The target is the ATPase/histidine kinase/DNA gyrase B/HSP90 domain protein from Anaerococcus.

Target sequence: MEIIRTVIHSDLKELKKFRDGFIDCLRKHYYEEGKIFRLRLILDELTANSYKHGNKKDKDRLIEISIVFDEAYILIKVKDEGSGIKFMKEAEKFSESGRGIDLVKKLSDRVIINKSTIACLIRNS

Starting minibinder sequence: MSEMEKKVKEINRILMKDLAETGKGTPELINEAYFHVMQLMMVAGDPDADPKEVKRIIDNAKAFAKKNFPKEVVDAVFELLQ

Here is the predicted structure of the unmutated complex.
Amino acid sequence: MEIIRTVIHSDLKELKKFRDGFIDCLRKHYYEEGKIFRLRLILDELTANSYKHGNKKDKDRLIEISIVFDEAYILIKVKDEGSGIKFMKEAEKFSESGRGIDLVKKLSDRVIINKSTIACLIRNS
Amino acid sequence: MSEMEKKVKEINRILMKDLAETGKGTPELINEAYFHVMQLMMVAGDPDADPKEVKRIIDNAKAFAKKNFPKEVVDAVFELLQ
């Protein structure tokens, strides 16, 4: 079981740096490029949600990213300082942008959405 | 790392150690153990997690341990999930 945990600012440079490091980690673990792309899309949607909607682009607000993986599964958790990230509660508002949560659900085997945390479980096979 | 996350990591170590030492770890049983550990990790350390969902995940992990592992392992898992 490998655990990657970081706390970063709501800053696009820090988010990109973490994503690039995550991609490198997946390659070192011999993940196929199609799987890496899928996992990157999930991470990008989760972190974009926390950046834009949870933390409202406030660089003083933090994003906690936790990635746990083993031979069978990968878990991606993203937590922000928002009062609550509710993709589904804003479905009408997200008619154009609701694609993000729908995409995450489509690409994940299980999704749990709490007040400030979204957790995605993905099967490795 | 939250205290619950540390406990879930310990549960993972205990279960995988037993499966390796006993030689009883079929691919299906190993994958089922990983699934329960990851379900626990999904909700670990989240004060906003739905209590009904947390209880269901814990009860399922306890039932899985009780079904598939010896008493020493089950007792350790139950203690960690208190």

Every structure and binding outcome described here is a computational prediction, not a measurement.

## Variant 1: M42E

M42E is predicted to be about neutral, so the starting design remains the baseline, the best design so far. In the binder's helix 2, Met42 lies against a largely nonpolar patch formed by target Leu75, Arg110, Ile112, Ala119 and Leu121. With Glu42 the binder shifts, and the new residue forms a salt bridge with target Lys77 and hydrogen bonds with Arg5 and Ser66. These polar partners may compensate for the lost packing.

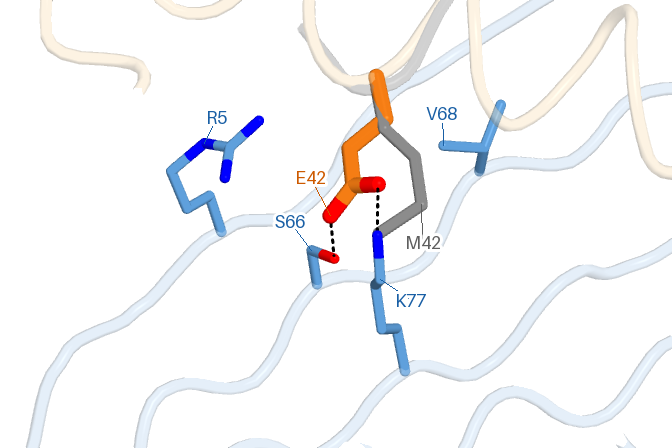
M42E near target Arg5, Ser66, Val68 and Lys77, with the old binder overlaid on the new pose, the old side chain gray, the new one orange and target residues blue. Dashes in these pictures mark polar contacts in a single prediction; the text goes by what most predictions agree on, which may be fewer bonds.

## Variant 2: N12Y/N31E

Predicted affinity is much lower with N12Y/N31E. Both original residues are peripheral: Asn12 in helix 1 grazes target Met1, and Asn31 in helix 2 just reaches target Ala72 and Tyr73. The variant cannot be placed reliably on the target, and such light contacts do not explain so large a loss.

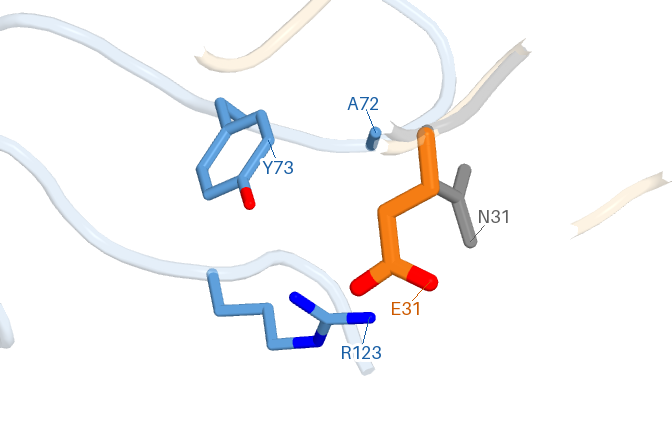
N31E overlaid on the baseline pose, beside target Ala72, Tyr73 and Arg123.

## Variant 3: F35R/D48N

F35R/D48N is predicted to impair binding. Phe35 in helix 2 rests against target Tyr73 and Leu121, while Asp48, in the following binder loop, touches target Lys115. The pair replaces an aromatic ring with a charged group and removes a negative charge near a lysine. No dependable model of the complex emerges, and either substitution could be responsible.

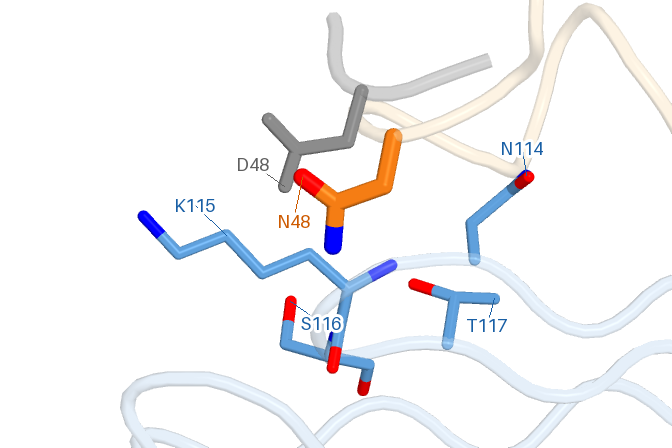
D48N superimposed on the baseline pose, with target Asn114, Lys115, Ser116 and Thr117.

## Variant 4: N12S/M42R

With N12S/M42R, the modelled interaction gets much weaker. Binder Asn12 has only a marginal contact with target Met1, whereas Met42 covers the target patch around Leu75, Ile112 and Leu121. An arginine there would bring positive charge close to target Arg110. That is a plausible cost, but the binding mode is uncertain and the two effects cannot be separated.

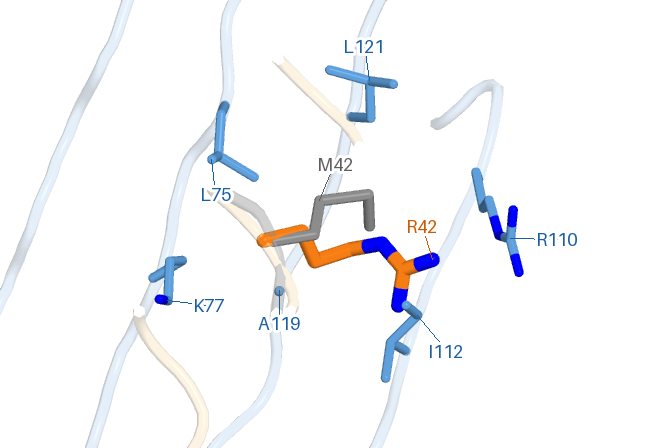
M42R overlaid on the baseline pose, among target Leu75, Lys77, Arg110, Ile112, Ala119 and Leu121.

## Variant 5: F35D

The single substitution F35D is predicted to be deleterious. The binder gives up the ring that meets target Tyr73 and Leu121, and its position on the target becomes uncertain. Aspartate is short and strongly hydrated, so it probably cannot cover this surface, even though target Arg110 offers an opposite charge nearby.

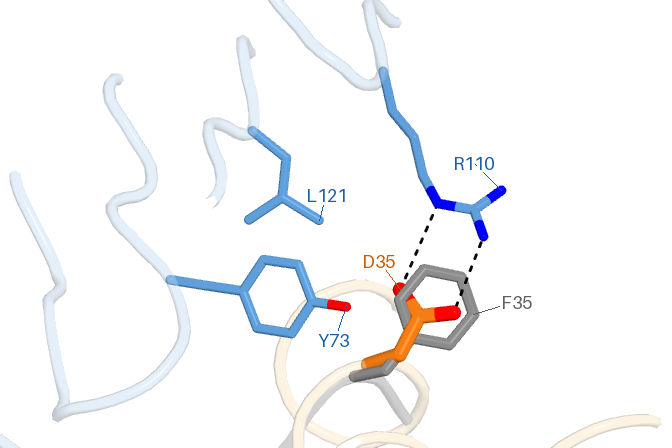
F35D with target Tyr73, Arg110 and Leu121.

## Variant 6: M38I/A49Y

M38I/A49Y is expected to be a much weaker binder. Met38 in helix 2 nestles among target Val68, Phe69, Asp70, Tyr73, Leu75 and Leu121, while binder loop residue Ala49 only brushes target Asn114. Branched isoleucine may fit poorly where flexible methionine sits, or tyrosine may crowd the loop. There is no reliable structure to decide between these readings.

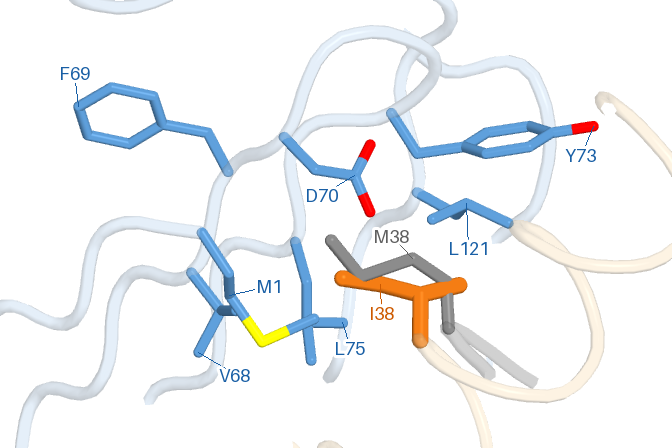
M38I among target Met1, Val68, Phe69, Asp70, Tyr73, Leu75 and Leu121.

## Variant 7: E5P/Q39I

E5P/Q39I lowers predicted affinity. In the baseline, Glu5 of helix 1 forms salt bridges with target Arg5 and Lys77, and Gln39 of helix 2 leans on target Arg110. Proline cannot make those bridges and tends to disturb helices, while isoleucine adds a branch close to the backbone. Either could matter, and the new contacts cannot be assigned with confidence.

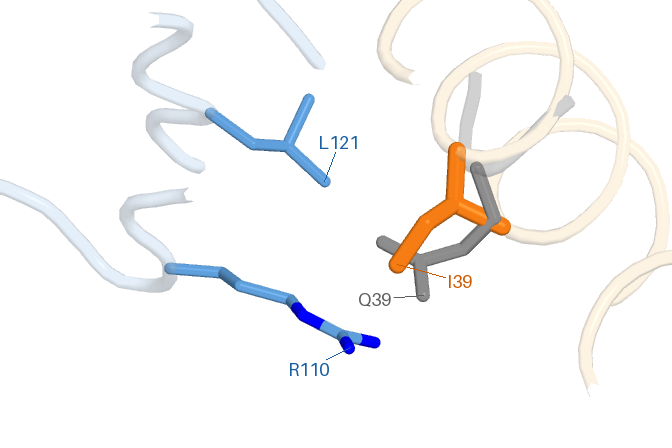
Q39I laid over the baseline pose, next to target Arg110 and Leu121.

## Variant 8: N12W/M38E

N12W/M38E is predicted to impair binding severely. Tryptophan adds bulk near target Met1, and glutamate puts a charge where binder Met38 meets target Val68, Leu75 and Leu121, close to Asp70. Burying a carboxylate beside another is generally costly. This remains an inference, since the substitutions come together and yield no trustworthy arrangement of the complex.

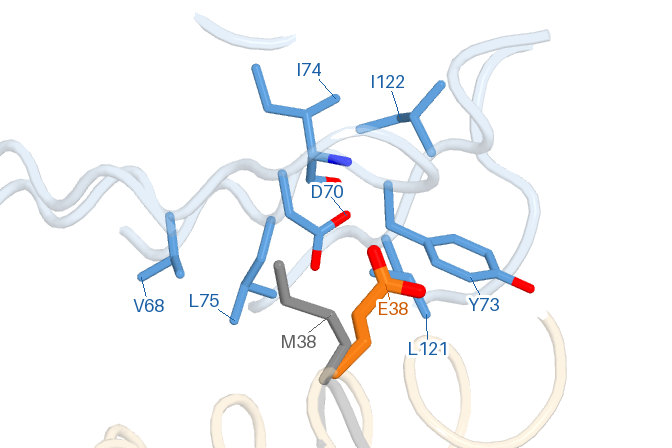
M38E overlaid on the baseline pose, with target residues including Val68, Asp70, Tyr73, Leu75 and Leu121.

## Variant 9: F35R/Q39L

F35R/Q39L is predicted to improve binding and becomes the baseline. In helix 2, Arg35 keeps the contact with target Tyr73 but loses Leu121 and sits near the like charge of Arg110. Leu39 lies against target Arg110, as glutamine did. Elsewhere, binder Met42 gains target Cys120, and binder Glu53 gains target Ile112.

Leucine favors helices and may suit the nonpolar stem of Arg110, while Arg35, unlike aspartate, has a long stem to offer Tyr73. Neither substitution is tested alone, and the loss with F35R/D48N shows how much the accompanying change can matter.

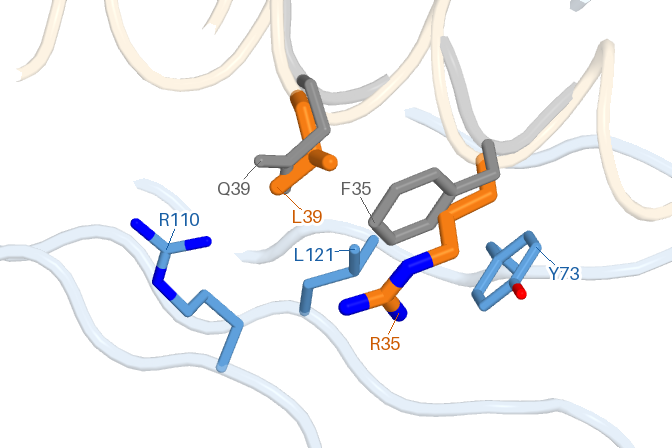
F35R/Q39L beside target Tyr73, Arg110 and Leu121.

## Variant 10: M42Q/E53Q

The modelled interaction becomes far weaker with M42Q/E53Q. Binder Met42 trades its thioether for a polar amide at the target's nonpolar patch. Glu53 in helix 3 loses the charge behind its salt bridge with target Arg110, which also has binder Arg35 and Arg56 nearby. Both changes could hurt, but the predicted placement is too uncertain to show how.

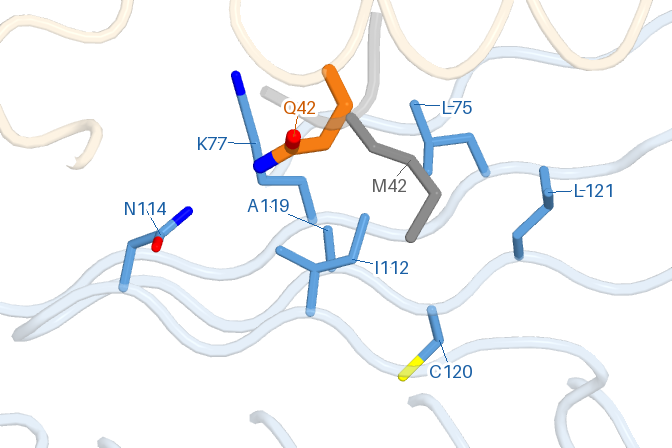
M42Q with target residues including Leu75, Ile112, Ala119, Cys120 and Leu121.

## Variant 11: Y34K

Predicted affinity is much higher with Y34K, which is carried into the baseline. Like the tyrosine it replaces, Lys34 in helix 2 lies along target Asp70, Ala72 and Tyr73, and it adds a salt bridge to Glu71. Lysine appears well matched to this acidic loop: its methylene chain preserves the packing and its tip supplies the opposite charge. The gain comes even though binder Met38 loses contact with target Met1 and Leu75.

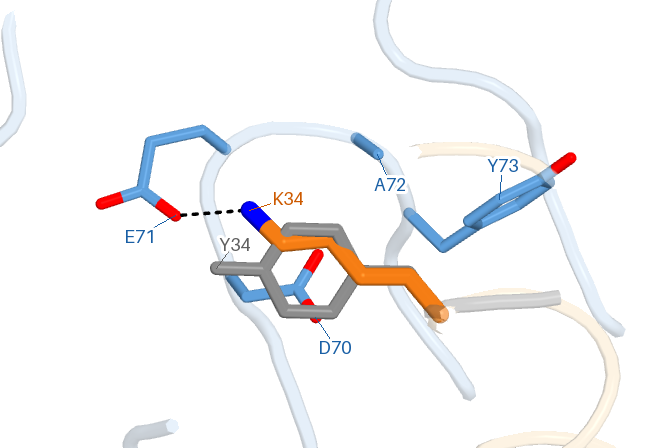
Y34K against target Asp70, Glu71, Ala72 and Tyr73.

## Variant 12: K9F/P27A

K9F/P27A is predicted to be beneficial, and both substitutions join the baseline. Lys9 in helix 1 only skims target Met1 and Ile3, whereas Phe9 settles against both. Binder Val37 and Met38 also pick up target Met1, although binder Met41 loses target Leu75.

The ring plausibly completes a hydrophobic cluster around the target's N-terminus. Position 27 in helix 2 makes no lasting target contact as either residue, but alanine could contribute through the helix itself.

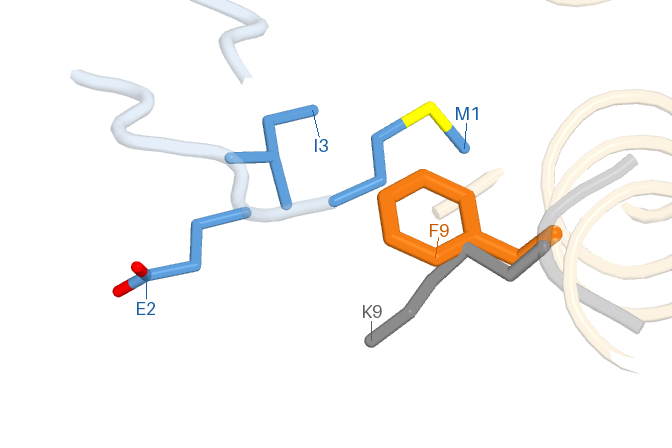
K9F next to target Met1, Glu2 and Ile3.

## Variant 13: F9M/M42F

F9M/M42F is expected to be a far weaker binder. Met9 keeps target Met1 but loses Ile3, and binder Asn12, Val37 and Met38 all lose Met1. Phe42 retains target Leu75, Ile112 and Ala119 and adds Lys77, but gives up Arg110, Val111, Cys120 and Leu121.

New polar contacts from binder Gly45 and Asp48 evidently do not compensate. Both replacements are hydrophobic, which suggests that shape matters at one or both sites.

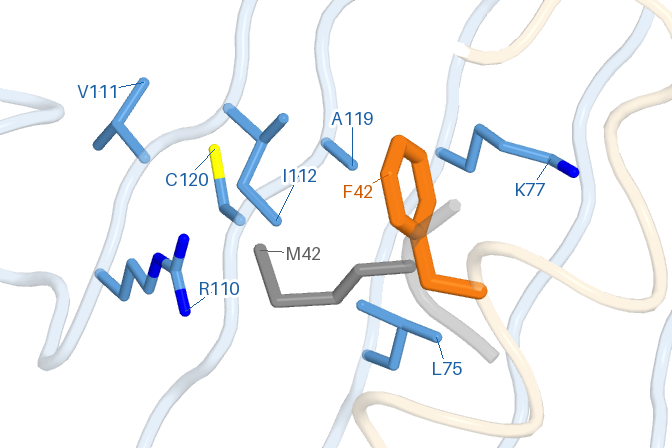
M42F among target Leu75, Lys77, Arg110, Val111, Ile112, Ala119 and Cys120.

## Variant 14: F9A

F9A weakens the modelled interaction. Ala9 scarcely reaches target Met1 and no longer meets Ile3. Binder Val37 and Met38 also lose target Met1, and binder Met42 loses target Val111, though binder Met41 regains target Leu75. Because Ala27 stays in place, this variant isolates position 9 and supports the inference that the ring helps hold the cluster together.

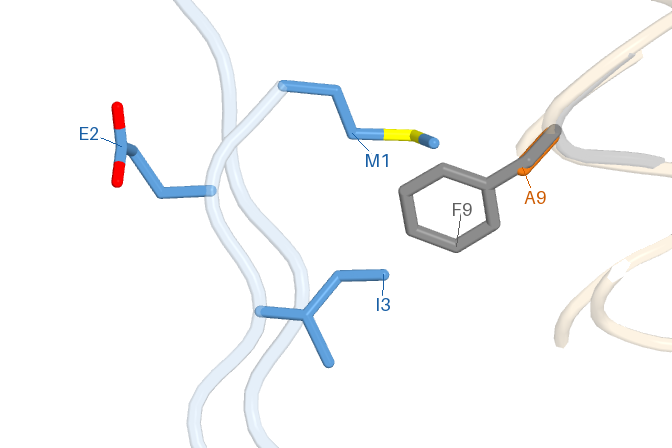
F9A beside target Met1, Glu2 and Ile3.

## Variant 15: K34Y/D48N

K34Y/D48N is predicted to be strongly deleterious. Restoring tyrosine removes the binder charge that pairs with target Glu71, and Asn48 removes a negative charge beside target Lys115. The complex is no longer modelled with confidence. Given the large effect of Y34K alone, its reversal probably explains much of the loss, though D48N may add to it.

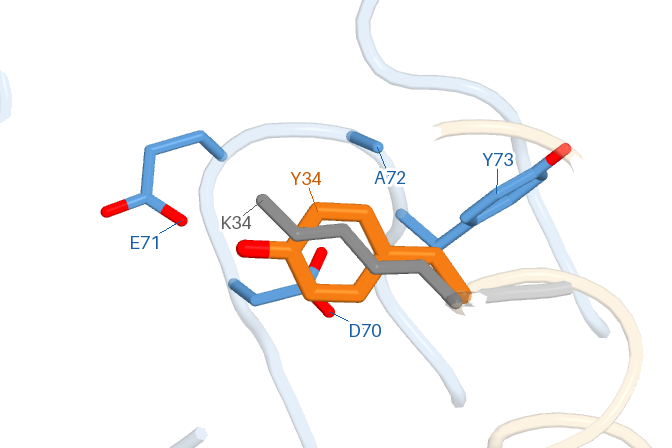
K34Y superimposed on the baseline pose, with target Asp70, Glu71, Ala72 and Tyr73.

## Variant 16: K34Y/L39M

For K34Y/L39M, predicted affinity is far lower. Tyrosine again cannot form the salt bridge to target Glu71, and methionine replaces a leucine that touches target Arg110 and Leu121 in the current baseline. No well-defined binding mode results. The shared reversal is the likelier cause, so little can be concluded about Met39.

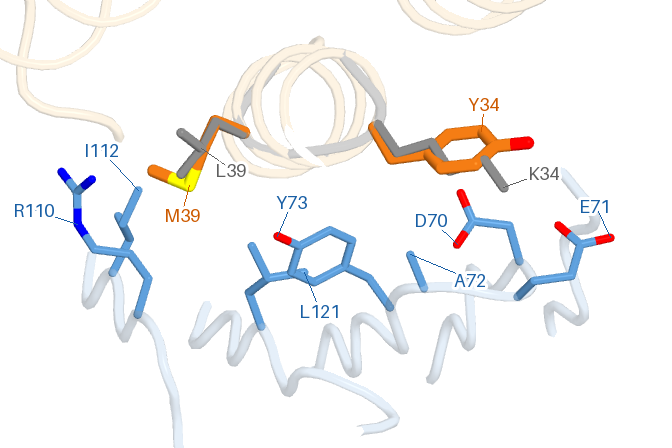
K34Y/L39M overlaid on the baseline pose, with target residues including Glu71, Tyr73, Arg110 and Leu121.

## Variant 17: E5S/F9N

E5S/F9N is predicted to impair binding greatly. Ser5 loses the salt bridge to target Arg5 and finds no stable partner, while Asn9 touches target Met1 but not Ile3. Contacts from binder Val37, Met38 and Met42 to target Met1, Asp70 and Val111, respectively, also disappear. Trimming both helix 1 side chains seems to loosen helix 2 as well, although the share due to each is unknown.

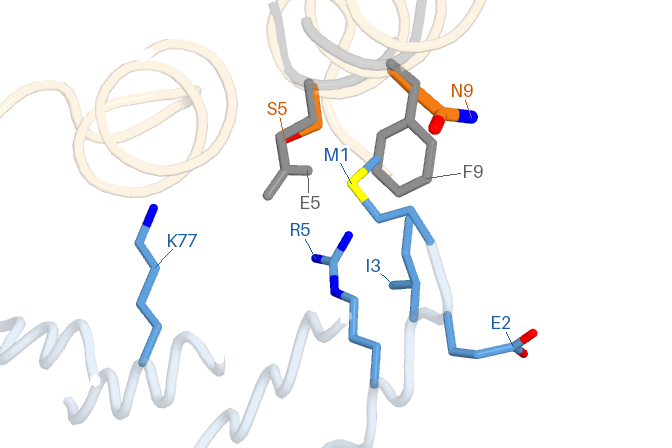
E5S/F9N with target Met1, Glu2, Ile3, Arg5 and Lys77.

## Variant 18: K34T/M42V

K34T/M42V makes the modelled interaction much weaker. Threonine cannot replace the salt bridge from binder Lys34 to target Glu71, and valine is probably too short to span the target patch that Met42 covers. Both are also beta-branched and may destabilize helix 2. Without a reliable structure, these explanations remain tentative.

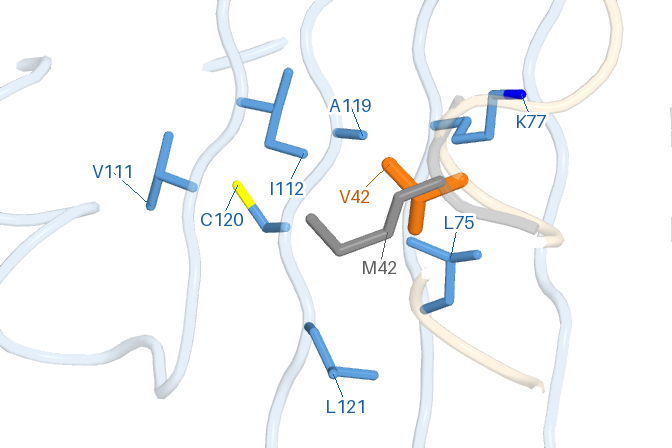
M42V laid over the baseline pose, with target residues including Leu75, Val111, Ile112, Ala119 and Leu121.

## What the target wants from a binder

The best design overall is variant 12, which carries K9F/P27A/Y34K/F35R/Q39L. It is expected to be a much stronger binder than the starting design, and its interface is modelled with confidence.

Final sequence: MSEMEKKVFEINRILMKDLAETGKGTAELINEAKRHVMLLMMVAGDPDADPKEVKRIIDNAKAFAKKNFPKEVVDAVFELLQ

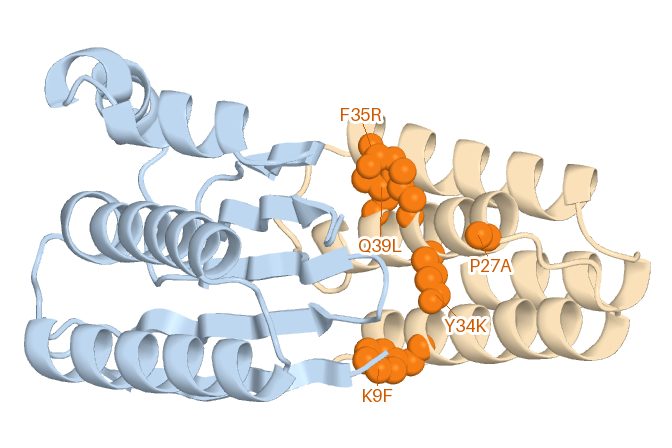
The whole final complex, with the target pale blue, the binder pale orange and the side chains that differ from the start as orange spheres.

The predictions favor a flexible, nonpolar center on helix 2, with Met38, Met41 and Met42 lying across the target's strands. Every variant replacing Met38 or Met42 alongside a second substitution has much lower predicted affinity. M42E alone is about neutral, but it comes with a shifted pose and different partners.

Around this center, the clearest preferences are lysine at binder position 34, paired with target Glu71, and a large hydrophobic ring at position 9, covering target Met1 and Ile3. Arg35 and Leu39 are favored as a pair, while the contribution of Ala27 is unresolved. The best model also keeps salt bridges from binder Glu5 and Glu53 to target Arg5 and Arg110, respectively, and hydrogen bonds to target Lys77 and Asn114.

The predictions argue against alanine at binder position 9, aspartate at 35 and loss of the positive charge at 34. Less directly, since the evidence comes from paired substitutions, they also disfavor reshaping Met38 or Met42 and removing the acidic side chains at 5, 48 and 53.